# Nanobody variants against an MqsR family toxin

The target is a type II toxin-antitoxin system MqsR family toxin from Bacillales.

Target sequence: MQMTTAEFLRQAKNLISNRRTYFCKRTDYDTVQALFDLGIEDRATAWREIMQLKPSDQYKPPEPDRNGSDNLVWFFKKTINGESAYIKLTIDQNLCMCISFHPEGYTTN

Starting nanobody (VHH): QLQLVESGGGLVQAGGSMRLSCAASRNTSNEYMGWHRQAPGKQRELVAKIKGGETDYADSVKGRFTISRDNTKNTVYLQMNSLKVEDTAVYYCAAASTAEYKYYWGQGTQVTVSS

Backbone model:
């Protein structure tokens, strides 16, 4: 059974509150530059932005992870400091993983 | 570690000019360096950034502000021309190190533009 966006965000935010998190370092874009460009001064601040996500911030249905796992990837778009940001999240083994966090216009995989 | 110290802020009339300086405690030629600002009641915004010889600016300041770097002094500058009241904010120097996966942050300097 696929959970709703609201149920996903509730579970994700609970994991974040319990420090069960992982912020992925990407090879297809500069993760540090992405947050710098958004005016986000560190990863803790990035997680606070994620805590503010609403179901209405979802911009497309969740999709299977490319790695063949049963996990779904959830897609959000949020305006941060006047810039549009794309955020991808998943929950894996009771960790909330931030797979992507970058401004609109980045070339990514 | 890296320390960043801003200077040069103050009060200026609209239409005037001001130069901010950011002194770094070590060489930062390979770091992203830049200026963010935060006006009262608003979110922080990136104003200008520099890495290597490449610069980029917020649309609201293009043509008026210039970021530059003097690597011999480990100092980054923000030249602000044609200042407007809406440029009033605390200006923060920031550095982002890809190699260290870390951000560094100055204390901020107040810029107040009066009409």
């Amino acid at each position: 059974m696929q959970m709703t966006t609201a149920e996903f965000l509730r579970q994700a935010k609970n994991l974040i509150s319990n420090r069960r998190t992982y912020f992925c370092k990407r090879t297809d874009y500069d993760t540090v530059q992405a947050l710098f460009d958004l005016g986000i001064e560190d990863r803790a601040t990035a997680w606070r932005e994620i805590m503010q996500l609403k179901p209405s911030d979802q911009y497309k249905p969740p999709e299977p992870d490319r790695n063949g796992s049963d996990n779904l990837v959830w897609f959000f778009k949020k305006t941060i400091n006047g810039e549009s940001a794309y955020i991808k999240l998943t929950i894996d083994q009771n960790l909330c993983m931030c797979i992507s966090f970058h401004p609109e216009g980045y070339t990514t995989n | 570690q890296l320390q960043l110290v801003e200077s040069g802020g103050g009060l200026v009339q609209a239409g005037g000019s001001m130069r901010l300086s950011c002194a770094a405690s070590r060489n930062t030629s390979n770091e992203y360096m830049g200026w963010h600002r935060q006006a009262p009641g608003k979110q922080r915004e990136l104003v200008a950034k520099i890495k290597g010889g490449e610069t980029d600016y917020a649309d609201s300041v293009k043509g008026r502000f210039t970021i530059s770097r003097d690597n011999t002094k480990n100092t980054v500058y923000l030249q602000m021309n044609s200042l407007k009241v809406e440029d009033t904010a605390v200006y923060y120097c920031a550095a982002a190190s890809t190699a260290e996966y870390k951000y560094y942050w100055g204390q901020g300097t107040q810029v107040t533009v009066s009409s």

The site on the target comprises helical residues T31, V32, Q33, L35, F36, D37 and R43, strand residue F23, and loop residues C24, K25, D30, G39 to D42, N81, G82 and Y106. Numbering is sequential along each chain and follows no antibody scheme.

All structures and outcomes here are computed from predicted interfaces, not measured. Each variant edits the incumbent, the best nanobody so far, and is compared with it.

## A95→R

Binder A95 lies in CDR3 and has no assignable contacts, because the starting design cannot be placed reliably on the target. Arginine is predicted to impair binding, and the start remains the incumbent. The variant's placement is also uncertain, so no contact explains the result.

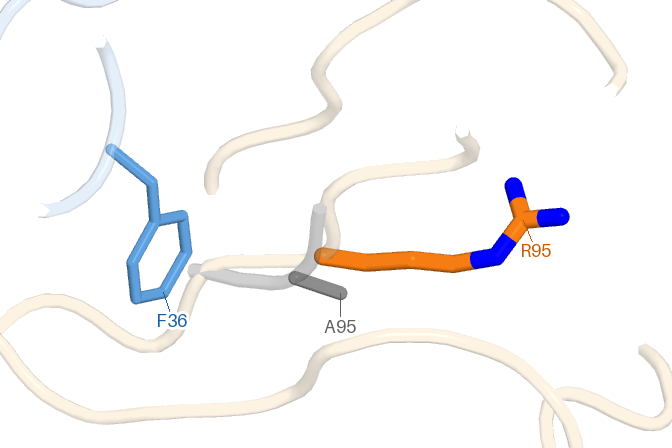
A95→R near target F36, with the old side chain in gray, the new one in orange and the target in blue. Only one of the repeated predictions is pictured each time, with dashes for its possible hydrogen bonds; the text follows the consensus of the predictions, so the two can differ.

## T98→F + Y103→F

Two CDR3 residues, both without known partners, become phenylalanine and lose their hydroxyls. The predicted effect is negative. No dependable pose emerges, and both edits are dropped.

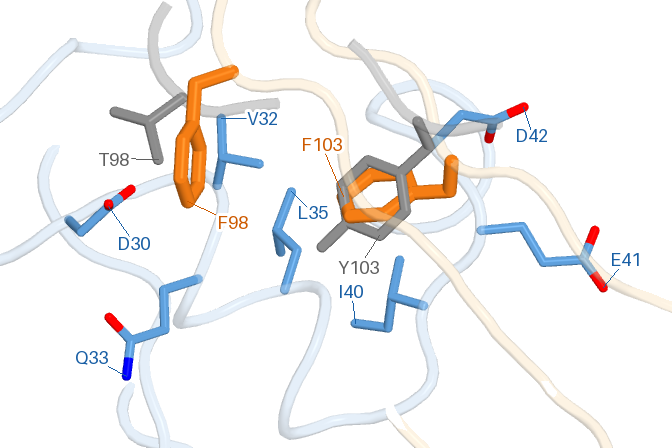
T98→F + Y103→F with target D30, V32, L35 and E41.

## G34→A + Y101→F + Y103→D

CDR1 gains a methyl group, while CDR3 loses a hydroxyl and takes on an acid, all at positions with undefined contacts. The modelled interaction gets weaker. The complex stays unresolved and offers no explanation.

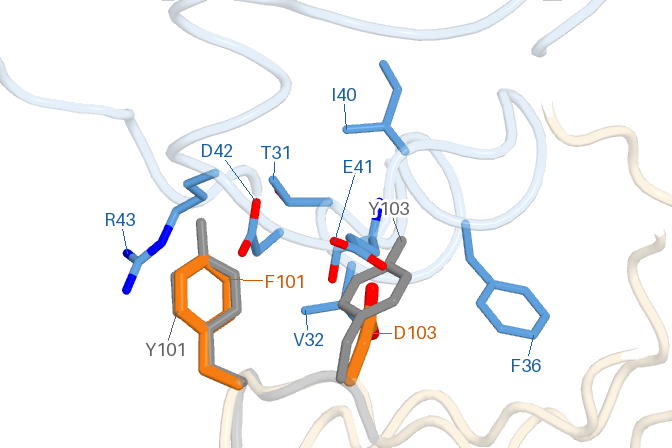
Y101→F + Y103→D with target T31, V32, F36, E41 and R43.

## Y103→L

Binder Y103, whose partners are unknown, exchanges its phenol ring for a smaller, branched hydrocarbon. The modelled interaction gets much stronger, and this variant becomes the incumbent.

The nanobody now has a well-defined pose. Its L103 rests against target L35, F36 and E41, and its main chain hydrogen-bonds to that of E41. Leucine probably fits this largely nonpolar patch in a way that a rigid ring does not.

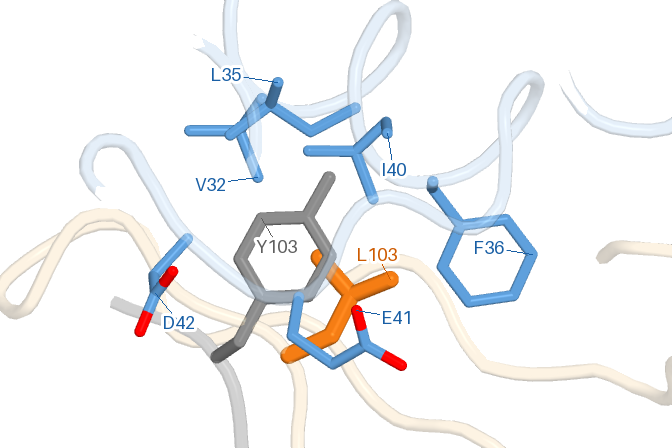
Y103→L with target V32, L35, F36 and E41.

## G34→V + T98→W

Binder G34 only grazes target F36, and binder T98 brushes target K25 and V32. Enlarging both has a strongly negative predicted effect. The pose becomes unreliable, possibly through crowding, though either edit could be responsible.

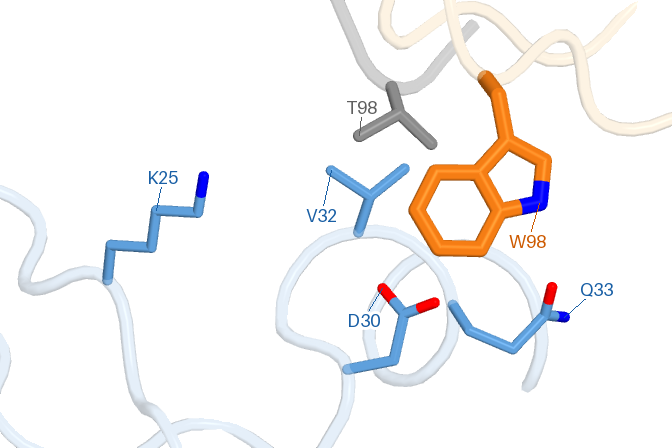
T98→W with target K25, D30, V32 and Q33.

## Y32→R + K102→F

In CDR1, Y32 lies against target Q33 and F36 and hydrogen-bonds to Q33. In CDR3, K102 skims target E41 and D42. Predicted binding is essentially unchanged, and the incumbent stays.

Binder R32 keeps the packing without the hydrogen bond, F102 makes slight contact with target V32, and binder Y101 gains a backbone hydrogen bond to target R43. Small gains and losses may cancel.

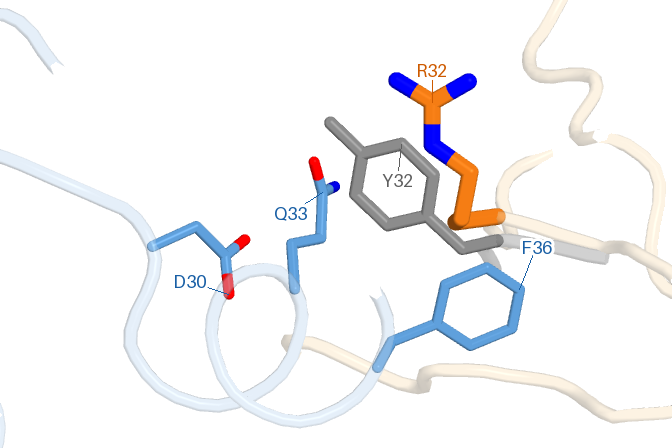
Y32→R with target D30, Q33 and F36.

## L103→D

Aspartate replaces the binder leucine that sits against target L35, F36 and E41. This is predicted to impair binding severely, and the nanobody loses its defined position. Aspartate is branched like leucine, so charge is the likely problem: a carboxylate would have to shed water against nonpolar residues while lying beside acidic target E41.

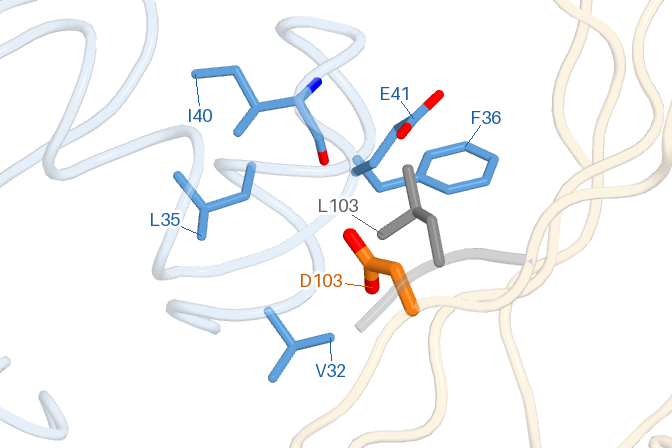
L103→D with target V32, L35, F36 and E41.

## K49→W + E100→H

In CDR2, K49 contacts target F36 and forms a salt bridge with target D37, while E100 in CDR3 has no consistent partner. The modelled interaction gets far weaker, with no trustworthy pose. Trading the salt bridge for a bulky ring is a plausible cause, but the edits are not separated.

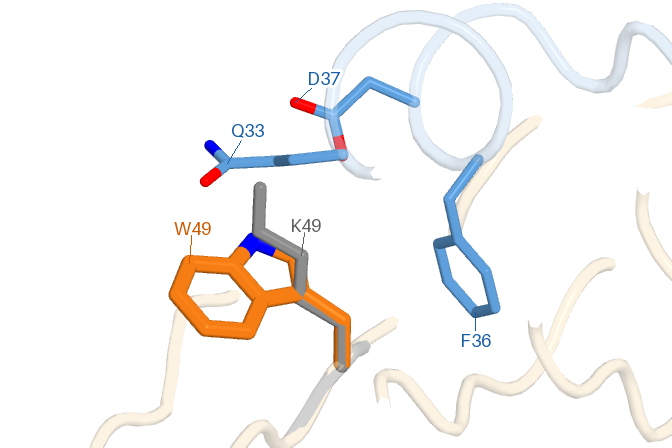
K49→W, overlaid on the incumbent's pose, with target Q33, F36 and D37.

## Y32→A + K49→R + Y101→F

Binder Y32 touches target Q33 and F36, and binder K49 pairs with target D37. Binder Y101 lies among target F23, K25, T31, V32, L35 and R43, hydrogen-bonding to T31. The predicted effect is positive, and all three edits carry forward.

Binder A32 retains only target Q33. Binder R49 keeps target F36 and the D37 salt bridge and also reaches Q33. Binder F101 loses the hydrogen bond but stays against target K25, T31, V32 and R43. Elsewhere, binder K51 gains a hydrogen bond to target Q33, and binder T98 a backbone hydrogen bond to target K25. Arginine's reach or a resettling of the loops may help, though no edit can be credited alone.

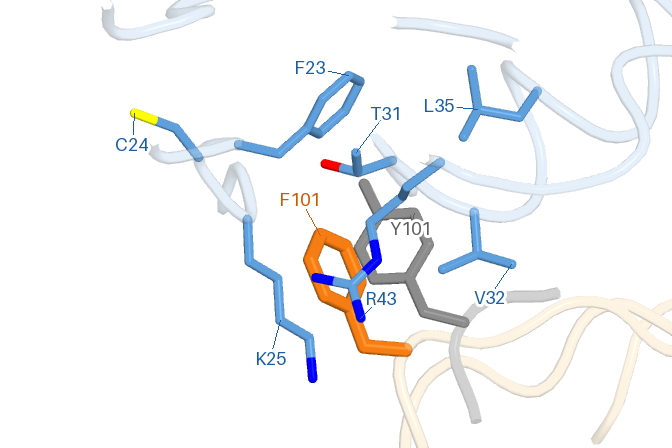
Y101→F with target F23, K25, T31, V32 and R43.

## R49→K + S97→D + L103→R

Binder R49 pairs with target D37, S97 in CDR3 grazes target V32, and binder L103 now covers target V32, L35, F36 and E41. Together the edits are predicted to impair binding greatly, leaving the pose undefined. Lysine at 49 supported a pose earlier, so suspicion falls on the new charges, especially the one facing the nonpolar patch from 103.

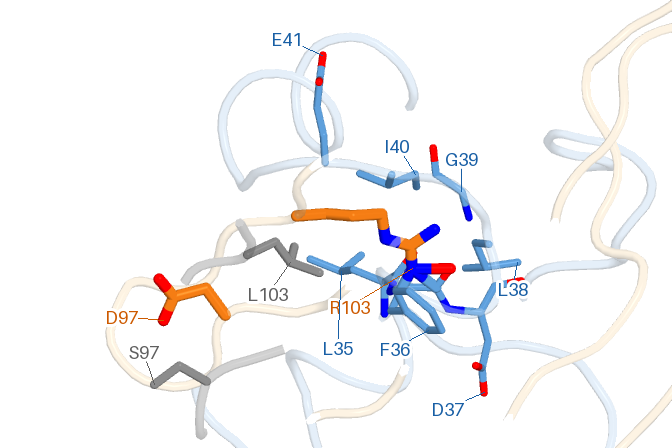
S97→D + L103→R with target L35, F36, D37 and E41.

## M33→V + G34→L + F101→Q

In CDR1, M33 and G34 lightly contact target F36, while binder F101 nestles against target K25, T31, V32 and R43. A large negative effect is predicted, and no clear placement survives. Loss of the aromatic ring could explain this, as could added bulk at binder position 34.

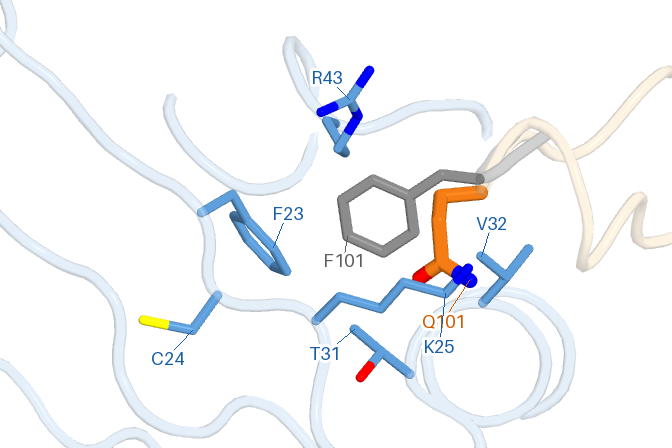
F101→Q, overlaid on the incumbent's pose, with target K25, T31, V32 and R43.

## R49→H + A94→M

Binder R49 and CDR3 residue A94 both touch target F36, and the arginine also pairs with target D37. The modelled interaction gets much weaker, and the pose is uncertain. Histidine is shorter and mostly neutral, so it probably cannot sustain the salt bridge, while methionine may crowd the target ring.

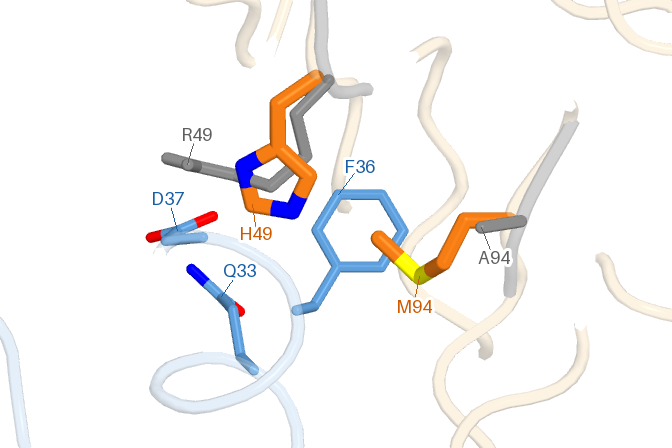
R49→H + A94→M, overlaid on the incumbent's pose, with target Q33, F36 and D37.

## K51→Y + L103→W

In CDR2, K51 forms a salt bridge with target D30 and a hydrogen bond with target Q33. Binder L103 occupies the patch around target L35. The predicted effect of the two aromatics is strongly negative, with no reliable pose. Tyrosine removes the positive charge and tryptophan may be too large, and either could account for the loss.

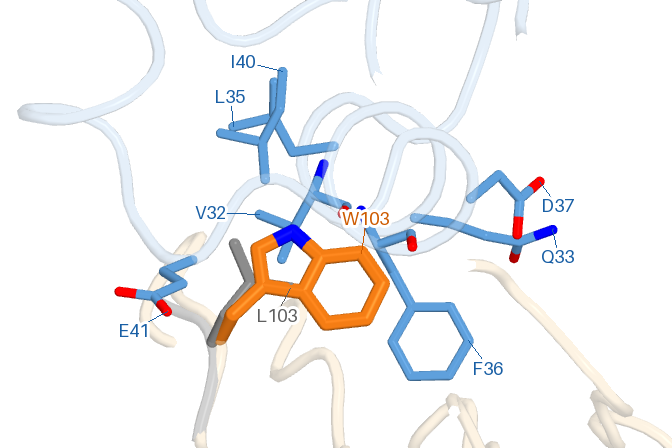
L103→W, overlaid on the incumbent's pose, with target V32, L35, F36 and E41.

## K51→H + A94→L + S97→I

Binder K51 pairs with target D30, binder A94 meets target F36, and binder S97 just reaches target V32. This combination is predicted to impair binding sharply. Without a settled pose, a lost charge pair and crowding against the helix remain conjectures.

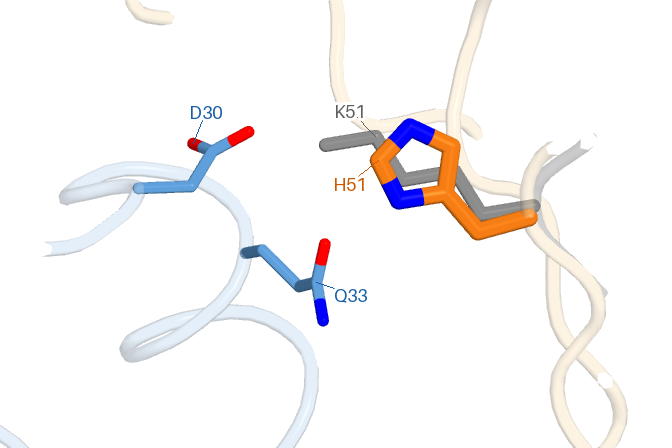
K51→H, overlaid on the incumbent's pose, with target D30 and Q33.

## A32→L + T98→S

Binder A32 touches only target Q33. Binder T98 leans on target D30, hydrogen-bonds to it, and makes a backbone hydrogen bond to target K25. The pair is predicted to improve binding and gives the new incumbent.

Binder L32 reaches both target Q33 and F36. Binder S98 keeps the hydrogen bonds without the packing, and binder R49 no longer rests on target Q33. Added nonpolar contact with target F36 is a likely benefit, although serine may also contribute.

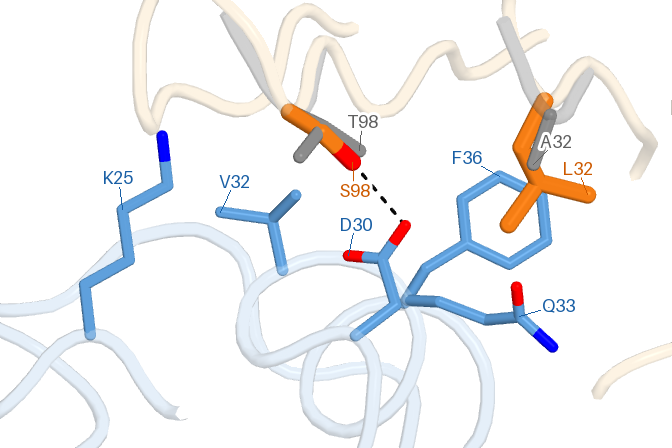
A32→L + T98→S with target K25, D30, Q33 and F36.

## R49→N + A95→S + L103→V

Binder R49 bridges to target D37, binder A95 skims target F36, and binder L103 lies over target V32, L35 and F36. The modelled interaction gets far weaker, so the incumbent stays.

Here a pose persists. Binder N49 touches target F36 but forms no salt bridge, and S95 remains peripheral. Binder V103 contacts target L35, F36 and E41, with a main-chain hydrogen bond to E41, but misses V32. Binder F101 gains target F23, yet binder R44 loses its salt bridge to target E41, binder L46 its contact with target D37, and binder S98 its hydrogen bond to target D30. Poorer pairing with the target's acids probably outweighs the gains.

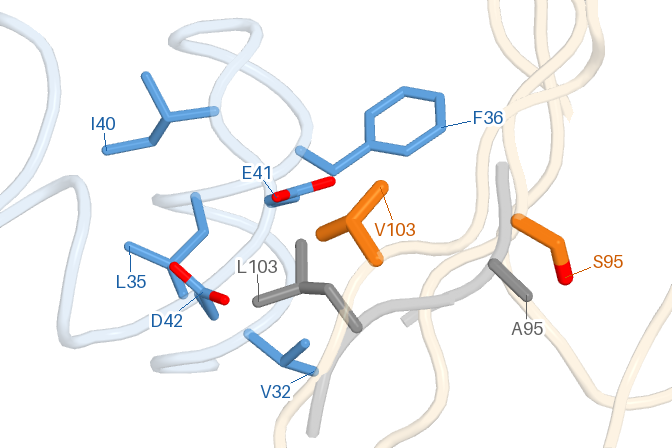
A95→S + L103→V with target V32, L35, F36 and E41.

## R49→Y + A94→M

Binder R49, the partner of target D37, becomes aromatic, and binder A94, against target F36, grows longer. The predicted effect is heavily negative, and the placement becomes doubtful. As with R49→H + A94→M, lost charge and added bulk are both candidates and cannot be told apart.

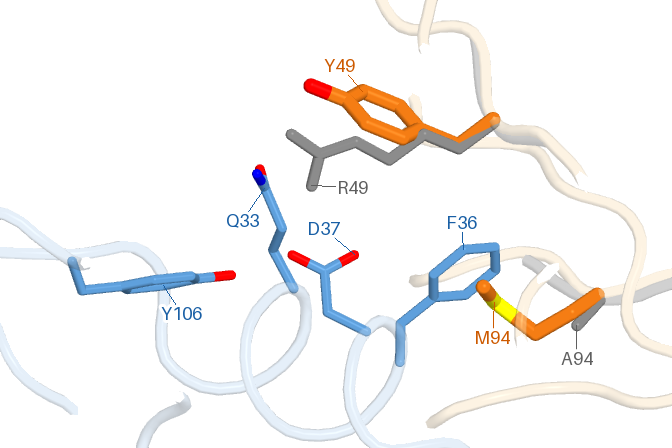
R49→Y + A94→M, overlaid on the incumbent's pose, with target Q33, F36, D37 and Y106.

## The resulting design and what the target wants

The best design is the A32→L + T98→S variant. Relative to the start it carries Y32→L + K49→R + T98→S + Y101→F + Y103→L, and its predicted binding is far stronger.

Final sequence: QLQLVESGGGLVQAGGSMRLSCAASRNTSNELMGWHRQAPGKQRELVARIKGGETDYADSVKGRFTISRDNTKNTVYLQMNSLKVEDTAVYYCAAASSAEFKLYWGQGTQVTVSS

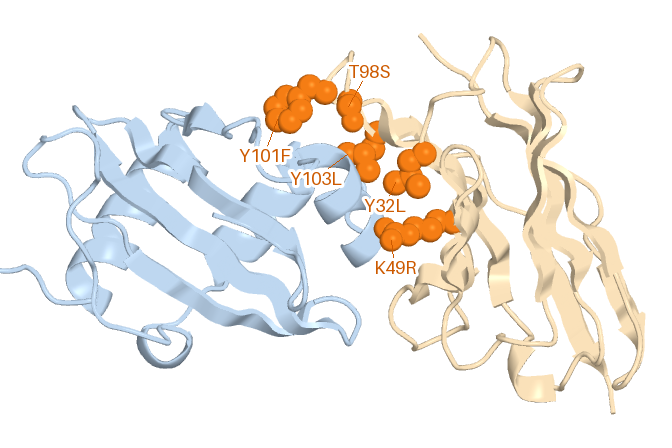
The whole final complex, with the target in pale blue, the binder in pale orange and side chains that differ from the start as orange spheres.

The predictions favor a snug nonpolar surface around target V32, L35 and especially F36. Leucine at binder 103 has the clearest support, since single edits place it far above tyrosine and aspartate. Binder L32, A94 and A96 extend this surface, and binder F101 sets an aromatic ring against target K25, T31, V32 and R43. The framework also takes part, although no variant tests it: binder H36 and L46 meet target F36, binder W105 meets target G39 and E41, and binder Q43 meets target N81 and G82.

Around this core, the favored design pairs long, positive side chains with the target's acids: binder R49 with target D37, binder K51 with target D30, and binder R44 with target E41. A small hydroxyl residue at binder 98 also hydrogen-bonds to target D30.

The predictions disfavor charge or aromatic bulk at binder 103. On the less certain evidence of combined edits, they also favor keeping binder 34, 94, 97 and 98 small, 101 aromatic, and 49 and 51 positively charged.